The target is a glycosyltransferase from Gammaproteobacteria, or possibly one domain of it. Its site is mostly helical, formed by one stretch running from a glutamate past a tyrosine to a glutamine and a second rich in nonpolar side chains, with loops at the edges.

Target sequence: MTYKYPDAVLMIFCKAPIAGQVKTRLTTELTAEQAMQVHIELTYRTLQLATGSNLCPVQLWCTPSTDHPFFTVSAQIWHVNIKRVGFR

The binder is a nanobody, and it starts as: EVQLVESGGGLVQAGGSLRLFCAASGFTSSNSISAWLRQAPGKRREWVALIYPLGGTLYADSVKDRFTISRDNAKNTVSLQMNSLKPEDTAIYFCARFSITRPLLWGQGTQVTVSS

A model of the two together, with the target as the first chain:
Amino acid sequence: MTYKYPDAVLMIFCKAPIAGQVKTRLTTELTAEQAMQVHIELTYRTLQLATGSNLCPVQLWCTPSTDHPFFTVSAQIWHVNIKRVGFR
Amino acid sequence: EVQLVESGGGLVQAGGSLRLFCAASGFTSSNSISAWLRQAPGKRREWVALIYPLGGTLYADSVKDRFTISRDNAKNTVSLQMNSLKPEDTAIYFCARFSITRPLLWGQGTQVTVSS
Repeated sequence: MTYKYPDAVLMIFCKAPIAGQVKTRLTTELTAEQAMQVHIELTYRTLQLATGSNLCPVQLWCTPSTDHPFFTVSAQIWHVNIKRVGFR
Repeated sequence: EVQLVESGGGLVQAGGSLRLFCAASGFTSSNSISAWLRQAPGKRREWVALIYPLGGTLYADSVKDRFTISRDNAKNTVSLQMNSLKPEDTAIYFCARFSITRPLLWGQGTQVTVSS
């Protein structure tokens, strides 16, 4: 509740974790599913660090939309607002 | 239809240990993230531990090094080993599963009470 910078916002940008569509530069050494899990792990470690910092409110900025279940579940787990980056 | 059922809760003295179990009926979840969350009286539900589909874990800072999440795919169970329990760990504990394409599914919860 008490933030060091209550008027600031920390934005975390995240693509939906679809195998073959995230972290594709890693698939030369990893399977599509392994690369997707790396994406999820990095996102969750970032959310943990950001929400635990108490610096300011945290928002998860989602692409292509907020409709993917990963984002709605992540909002519930981390208690963050989700936002859509833009249109496709 | 898939159901999650938590068990293993109870009353334990501070410093003690307890192991929670979560059984799923209806399918083997090969691509699910499994989690434990807890809700203490007067507080919102917070996550405690996660285990990713291919292995790997994440723990809330408040339980790191004391709690261990594990999964037995053959028995379709997820467990939470809780050591060095503190009164602050008193809560209803929920297991949860979600995939990257399916919404959060969770059980009814099991009470853990840690007395001083």

Nothing here has been measured: the structures and the effects on binding all come from a prediction model. Residues are numbered sequentially along each chain, without an antibody numbering scheme.

At the outset, the binder's CDR2 lies along the target helix bearing Q37, Y44 and Q48, its CDR3 reaches P17, V73 and I77, and its framework meets W78 and H79. Each variant is compared with the reference, the best design so far, which is initially the starting nanobody. Swaps are always in the binder.

Carrying L to I at position 54 and Y to N at position 59, the binder forms a weaker predicted interaction than the reference. In CDR2, L54 lies against the target's Q34 and Q37 and makes a backbone hydrogen bond to Q37; I54 trades these for contact with E41. N59 keeps the backbone bond to the target's Q48, so the shift at 54 is the more visible suspect.

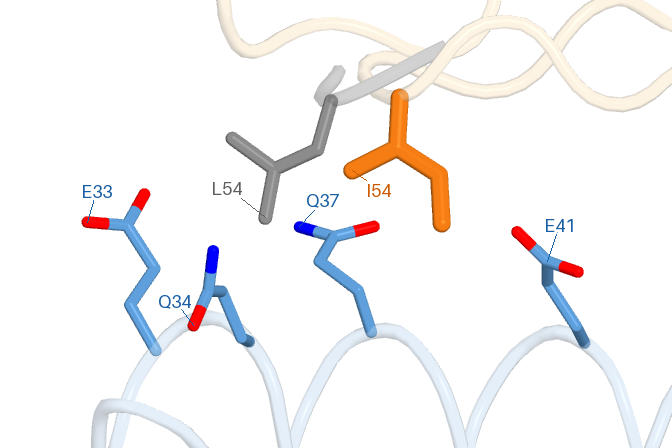
L to I at position 54 beside the target's Q34, Q37 and E41, with the old side chain gray, the new one orange and target residues blue. Dashes in these pictures mark polar contacts in a single prediction; the discussion ignores those that don't recur across predictions.

Following Y to F at position 52 and L to D at position 104, the binder is predicted to bind about as strongly as before. Without its hydroxyl, the CDR2 ring keeps the target's E41 and Y44 but leaves Q37 and I40. In CDR3, D104 only grazes V73 and Q76, where leucine rested on V73. Opposing effects may be cancelling, and the reference stays.

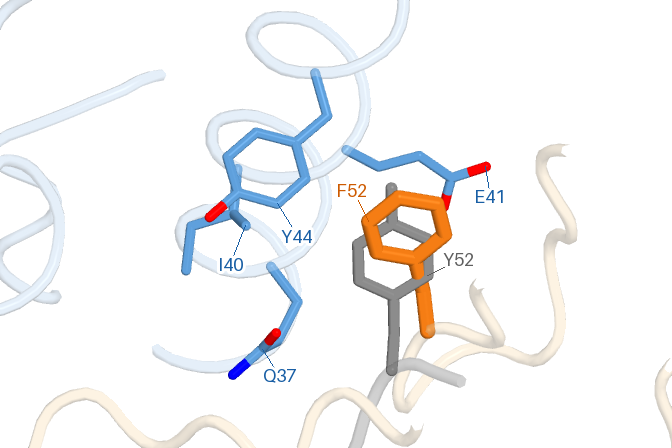
Y to F at position 52, with the target's Q37, I40, E41 and Y44.

Given T to S at position 28 and Y to F at position 52, the model expects improved binding, and this variant becomes the reference. Position 28, in CDR1, has no lasting target contact either way. F52 again rests on the target's E41 and Y44, while the binder's P53 gains Q37 and its T57 gains a backbone bond to the target's R45. The preceding variant shares these shifts, which suggests that its aspartate offsets a benefit, though neither isolates F52.

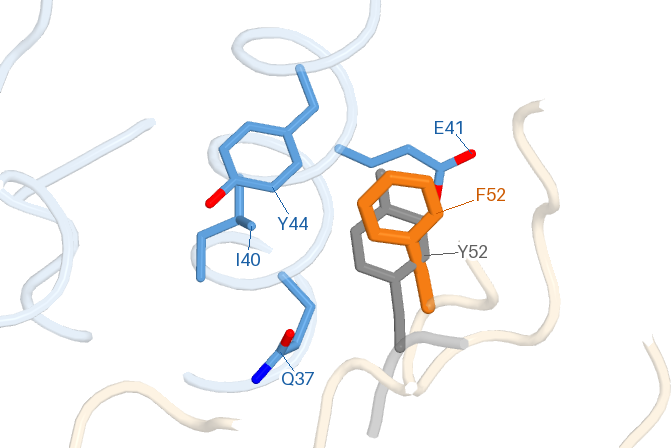
Y to F at position 52, near the target's Q37, I40, E41 and Y44.

The binder is next altered by F to D at position 52 and P to I at position 53. Its predicted grip is greatly loosened, and the model cannot place it with confidence. Aspartate removes the ring from the target's Y44 and could bring negative charge near E41, while losing the proline beside Q37 may relax the loop. Without a reliable structure, both ideas are conjecture.

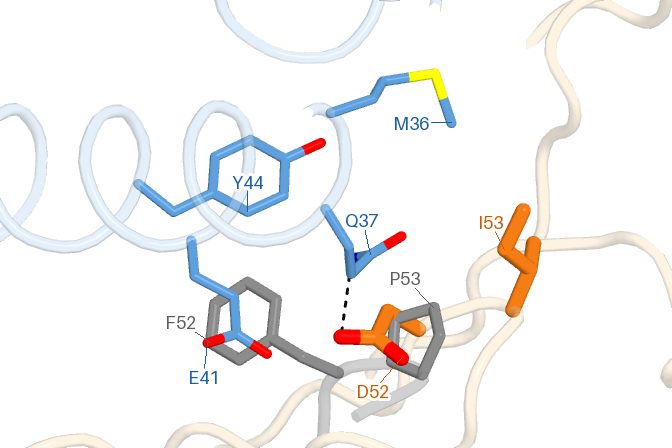
F to D at position 52 and P to I at position 53, with the target's Q37, E41 and Y44.

Applied to the reference, F to V at position 98 and I to M at position 100 are roughly neutral for predicted binding and are not kept. In CDR3, V98 holds the target's V73 and I77 but no longer reaches Y44, which the binder's I33 picks up. M100 retains the target's P17 and exchanges M36 and H68 for I40 and F70. One set of largely nonpolar contacts seems to substitute for another.

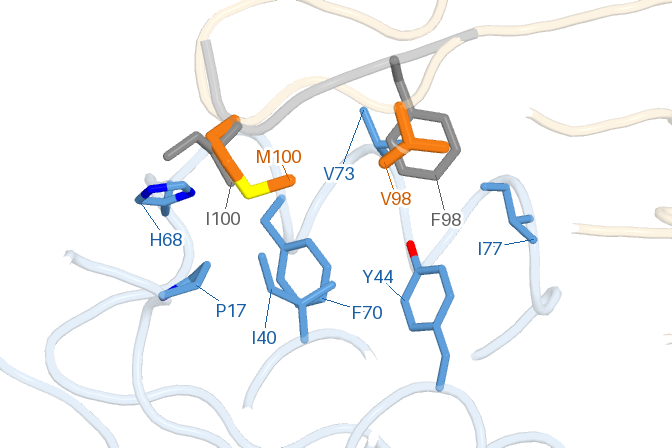
F to V at position 98 and I to M at position 100, among the target's P17, I40, Y44, F70, V73 and I77.

Carrying F to R at position 52 and L to Y at position 104, the binder forms a far weaker predicted interaction, with no dependable pose. Arginine might be expected to pair with the target's E41, but it sacrifices the ring against Y44. Tyrosine also adds bulk where L104 meets V73, Q76 and I77, so the blame cannot be assigned.

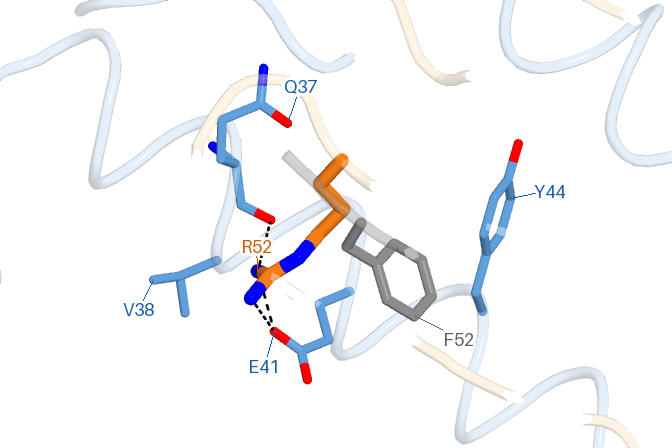
F to R at position 52, with the target's Q37, E41 and Y44.

Following L to R at position 50 and F to W at position 98, the binder is predicted to bind more weakly. In CDR2, R50 leaves the target's Y44 for W78 and a hydrogen bond to Q48. W98 keeps the phenylalanine's partners and adds a hydrogen bond to Y44. However, the binder's framework residues R44 and R45 lose the target's H79, so the new bonds may come at the price of a poorer overall fit.

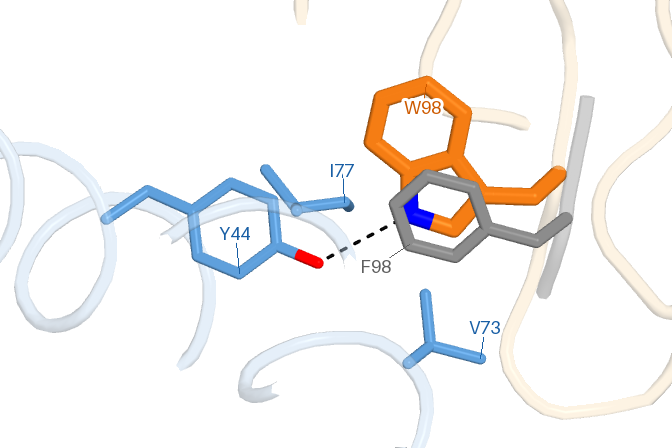
F to W at position 98, against the target's Y44, V73 and I77.

Given L to T at position 58 and F to G at position 98, the model expects greatly diminished binding. L58, in CDR2, spans the target's Y44, R45, Q48 and W78, whereas T58 reaches only Q48, albeit with a hydrogen bond. G98 has no side chain to cover V73 and I77, and the binder's L50 also slips off Y44. The loss of so much nonpolar packing probably explains the drop.

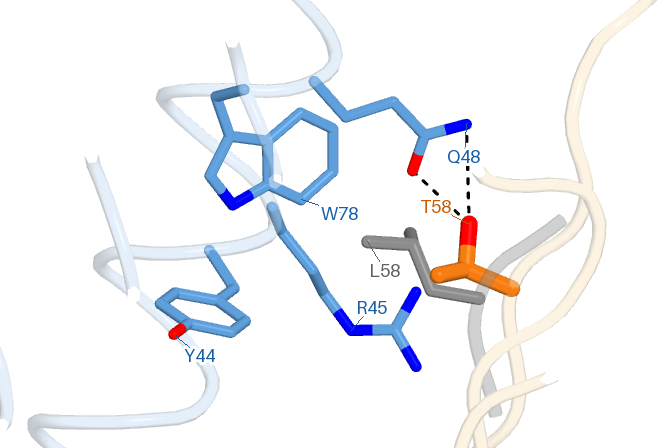
L to T at position 58, with the target's Y44, R45, Q48 and W78.

The binder is then altered by Y to T at position 59 and I to T at position 100. Its modelled grip is tightened, and both swaps enter the reference. T59, in CDR2, preserves the backbone bond to the target's Q48, which needs no particular side chain. T100 stays on P17 and M36 but releases H68. The contacts do not explain the gain.

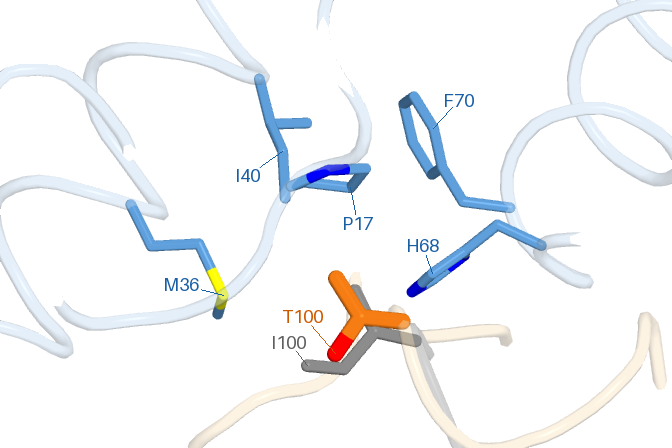
I to T at position 100, near the target's P17, M36 and H68.

Applied to this reference, F to R at position 52 and L to Q at position 54 strongly disfavor predicted binding, leaving the pose uncertain. Both put polar groups in place of nonpolar ones, which lay against the target's E41 and Y44 and against Q37, respectively. Arginine at 52 has now fared badly with different companions, which casts suspicion on it.

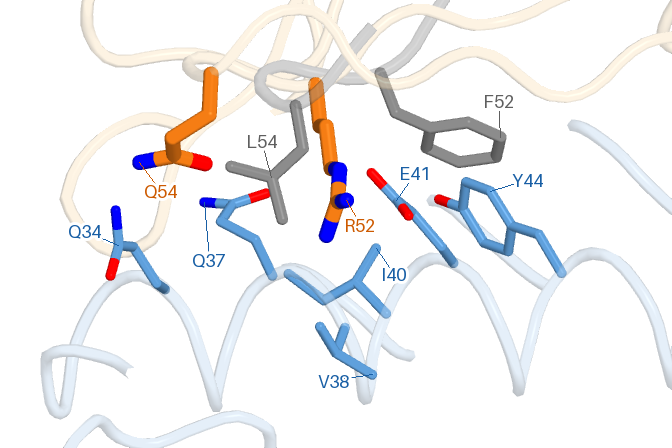
F to R at position 52 and L to Q at position 54, along the target's Q37, E41 and Y44.

Carrying N to K at position 31 and F to V at position 98, the binder forms a predicted interaction that roughly matches the reference, which is retained. In CDR1, lysine merely brushes the target's Q37, as asparagine does. V98 again keeps V73 and I77 while the binder's I33 takes up Y44, so a smaller nonpolar side chain appears adequate here.

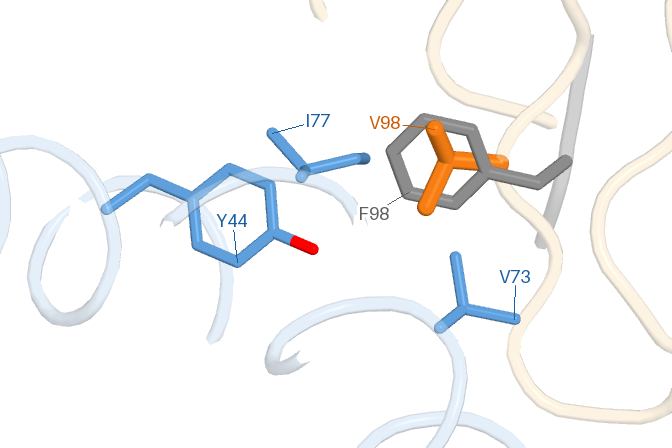
F to V at position 98, beside the target's Y44, V73 and I77.

Following L to I at position 50 and P to R at position 53, the binder is predicted to bind more strongly, and this variant becomes the reference. I50 rests on the target's Y44 just as leucine does. R53 keeps the proline's contact with Q37 and extends to E33, forming a salt bridge, while the binder's F52 gains I40. The charge pair is an attractive explanation, although the swaps are not tested separately.

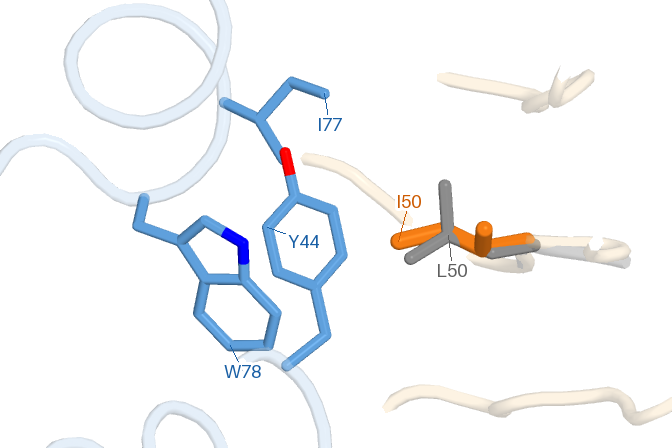
L to I at position 50, with the target's Y44, I77 and W78.

Given I to A at position 50 and F to T at position 98, the model expects sharply diminished binding. A50 falls short of the target's Y44, and T98 retains only V73, losing Y44 and I77. Threonine is about the size of the tolerated valine, so its polarity, the gap at 50, or both may be responsible.

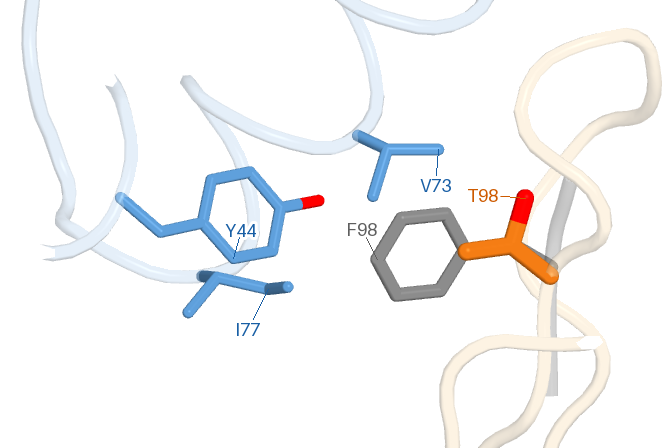
F to T at position 98, near the target's Y44, V73 and I77.

The binder is altered by R to G at position 53 and L to Y at position 104. Its predicted grip is thereby loosened. G53 makes a backbone bond to the target's Q37 but forfeits the salt bridge with E33. Y104, although larger than leucine, touches only V73 and gives up Q76 and I77. Either loss could account for the decline.

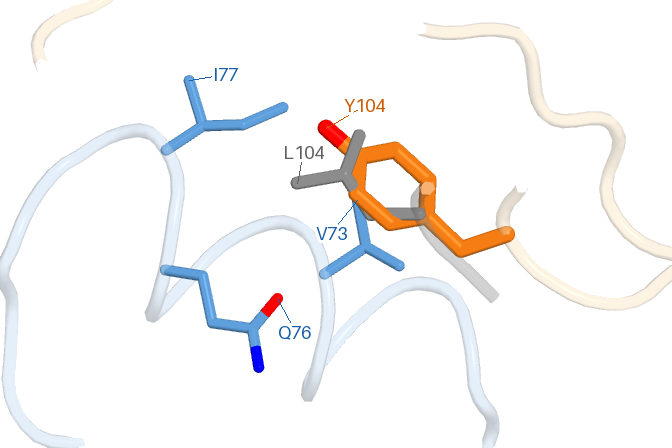
L to Y at position 104, with the target's V73, Q76 and I77.

Applied to the reference, F to R at position 52 and R to Y at position 53 heavily disfavor predicted binding, and no trustworthy pose emerges. Moving the arginine back one place removes both the ring on the target's I40, E41 and Y44 and the partner for E33. Nearby acidic residues do not seem enough to make positive charge welcome at 52.

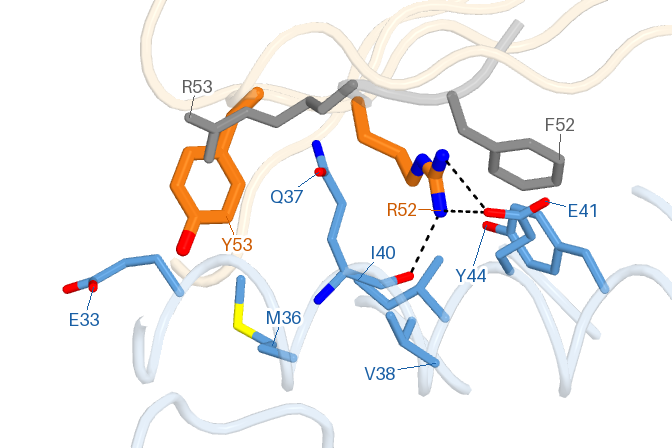
F to R at position 52 and R to Y at position 53, with the target's E33, Q37, I40, E41 and Y44.

Carrying F to E at position 98 and L to M at position 104, the binder forms a much weaker predicted interaction. E98 keeps only the target's V73, losing Y44 and I77, whereas M104 preserves V73 and I77 and drops Q76. A carboxylate is costly to strip of water against a nonpolar patch, making glutamate the likelier cause.

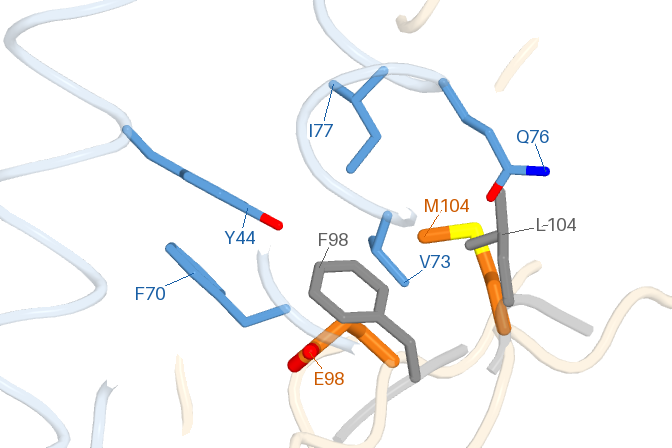
F to E at position 98 and L to M at position 104, among the target's Y44, V73, Q76 and I77.

Following I to W at position 50 and F to L at position 98, the binder is predicted to bind more weakly. W50 covers the target's Y44 and reaches I77, while L98 keeps Y44 and V73 but trades I77 for F70. The binder's F52 loses I40. Both swaps preserve nonpolar character, so shape may be the difficulty, with tryptophan crowding its neighbors.

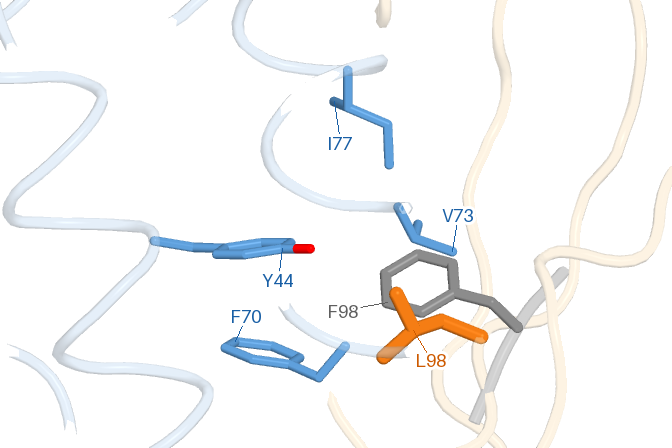
F to L at position 98, against the target's Y44, F70, V73 and I77.

Given I to R at position 33 and L to R at position 58, the model expects greatly diminished binding. In CDR1, R33 still touches the target's I40, now setting a charged side chain against a nonpolar one. R58 hydrogen-bonds to Q48 but abandons Y44 and W78 and lies close to the target's R45, whose backbone bond with the binder's T57 disappears. Repulsion between the arginines probably compounds the lost packing.

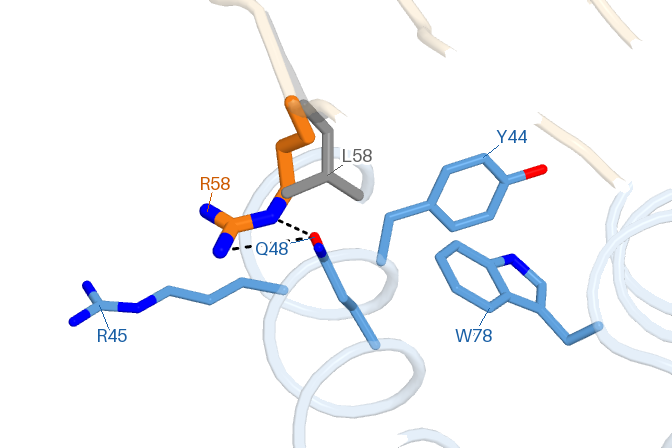
L to R at position 58, with the target's Y44, R45, Q48 and W78.

The best design overall carries S28, I50, F52, R53, T59 and T100. It is predicted to bind far better than the starting nanobody, and the model is confident of its interface.

Final sequence: EVQLVESGGGLVQAGGSLRLFCAASGFSSSNSISAWLRQAPGKRREWVAIIFRLGGTLTADSVKDRFTISRDNAKNTVSLQMNSLKPEDTAIYFCARFSTTRPLLWGQGTQVTVSS

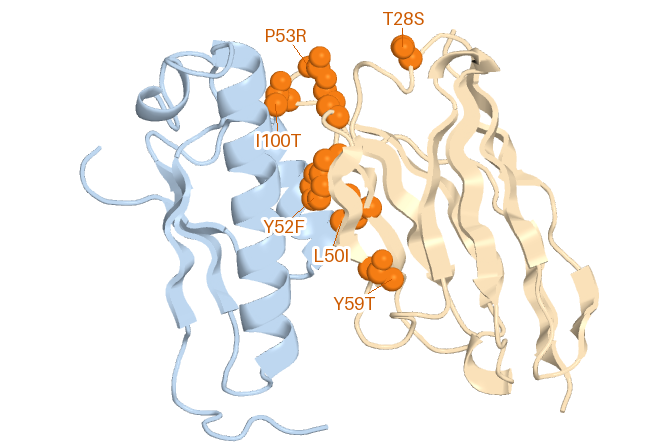
The final complex, with the target pale blue, the binder pale orange and side chains that differ from the start as orange spheres.

For this target, the predictions favor a nonpolar core around its Y44, V73, I77 and W78. The binder supplies this with a medium aliphatic side chain at 50, phenylalanine at 52, leucine at 58 and phenylalanine or valine at 98, flanked by leucines at 54 and 104. Its framework W47, unchanged throughout, also covers I77 and W78. Polar residues suit the margins: arginine at 53 pairs with the target's E33, and threonine serves at 59 and 100.

The predictions weigh against charge at binder positions 50, 52, 58 and 98, especially a positive group facing the target's R45. They also disfavor very small side chains in that core and added bulk at 50. Because the swaps come in pairs, these preferences are inferences, firmest where a pattern recurs. One such pattern is that a new hydrogen bond to the target's Q48 does not make up for lost nonpolar packing.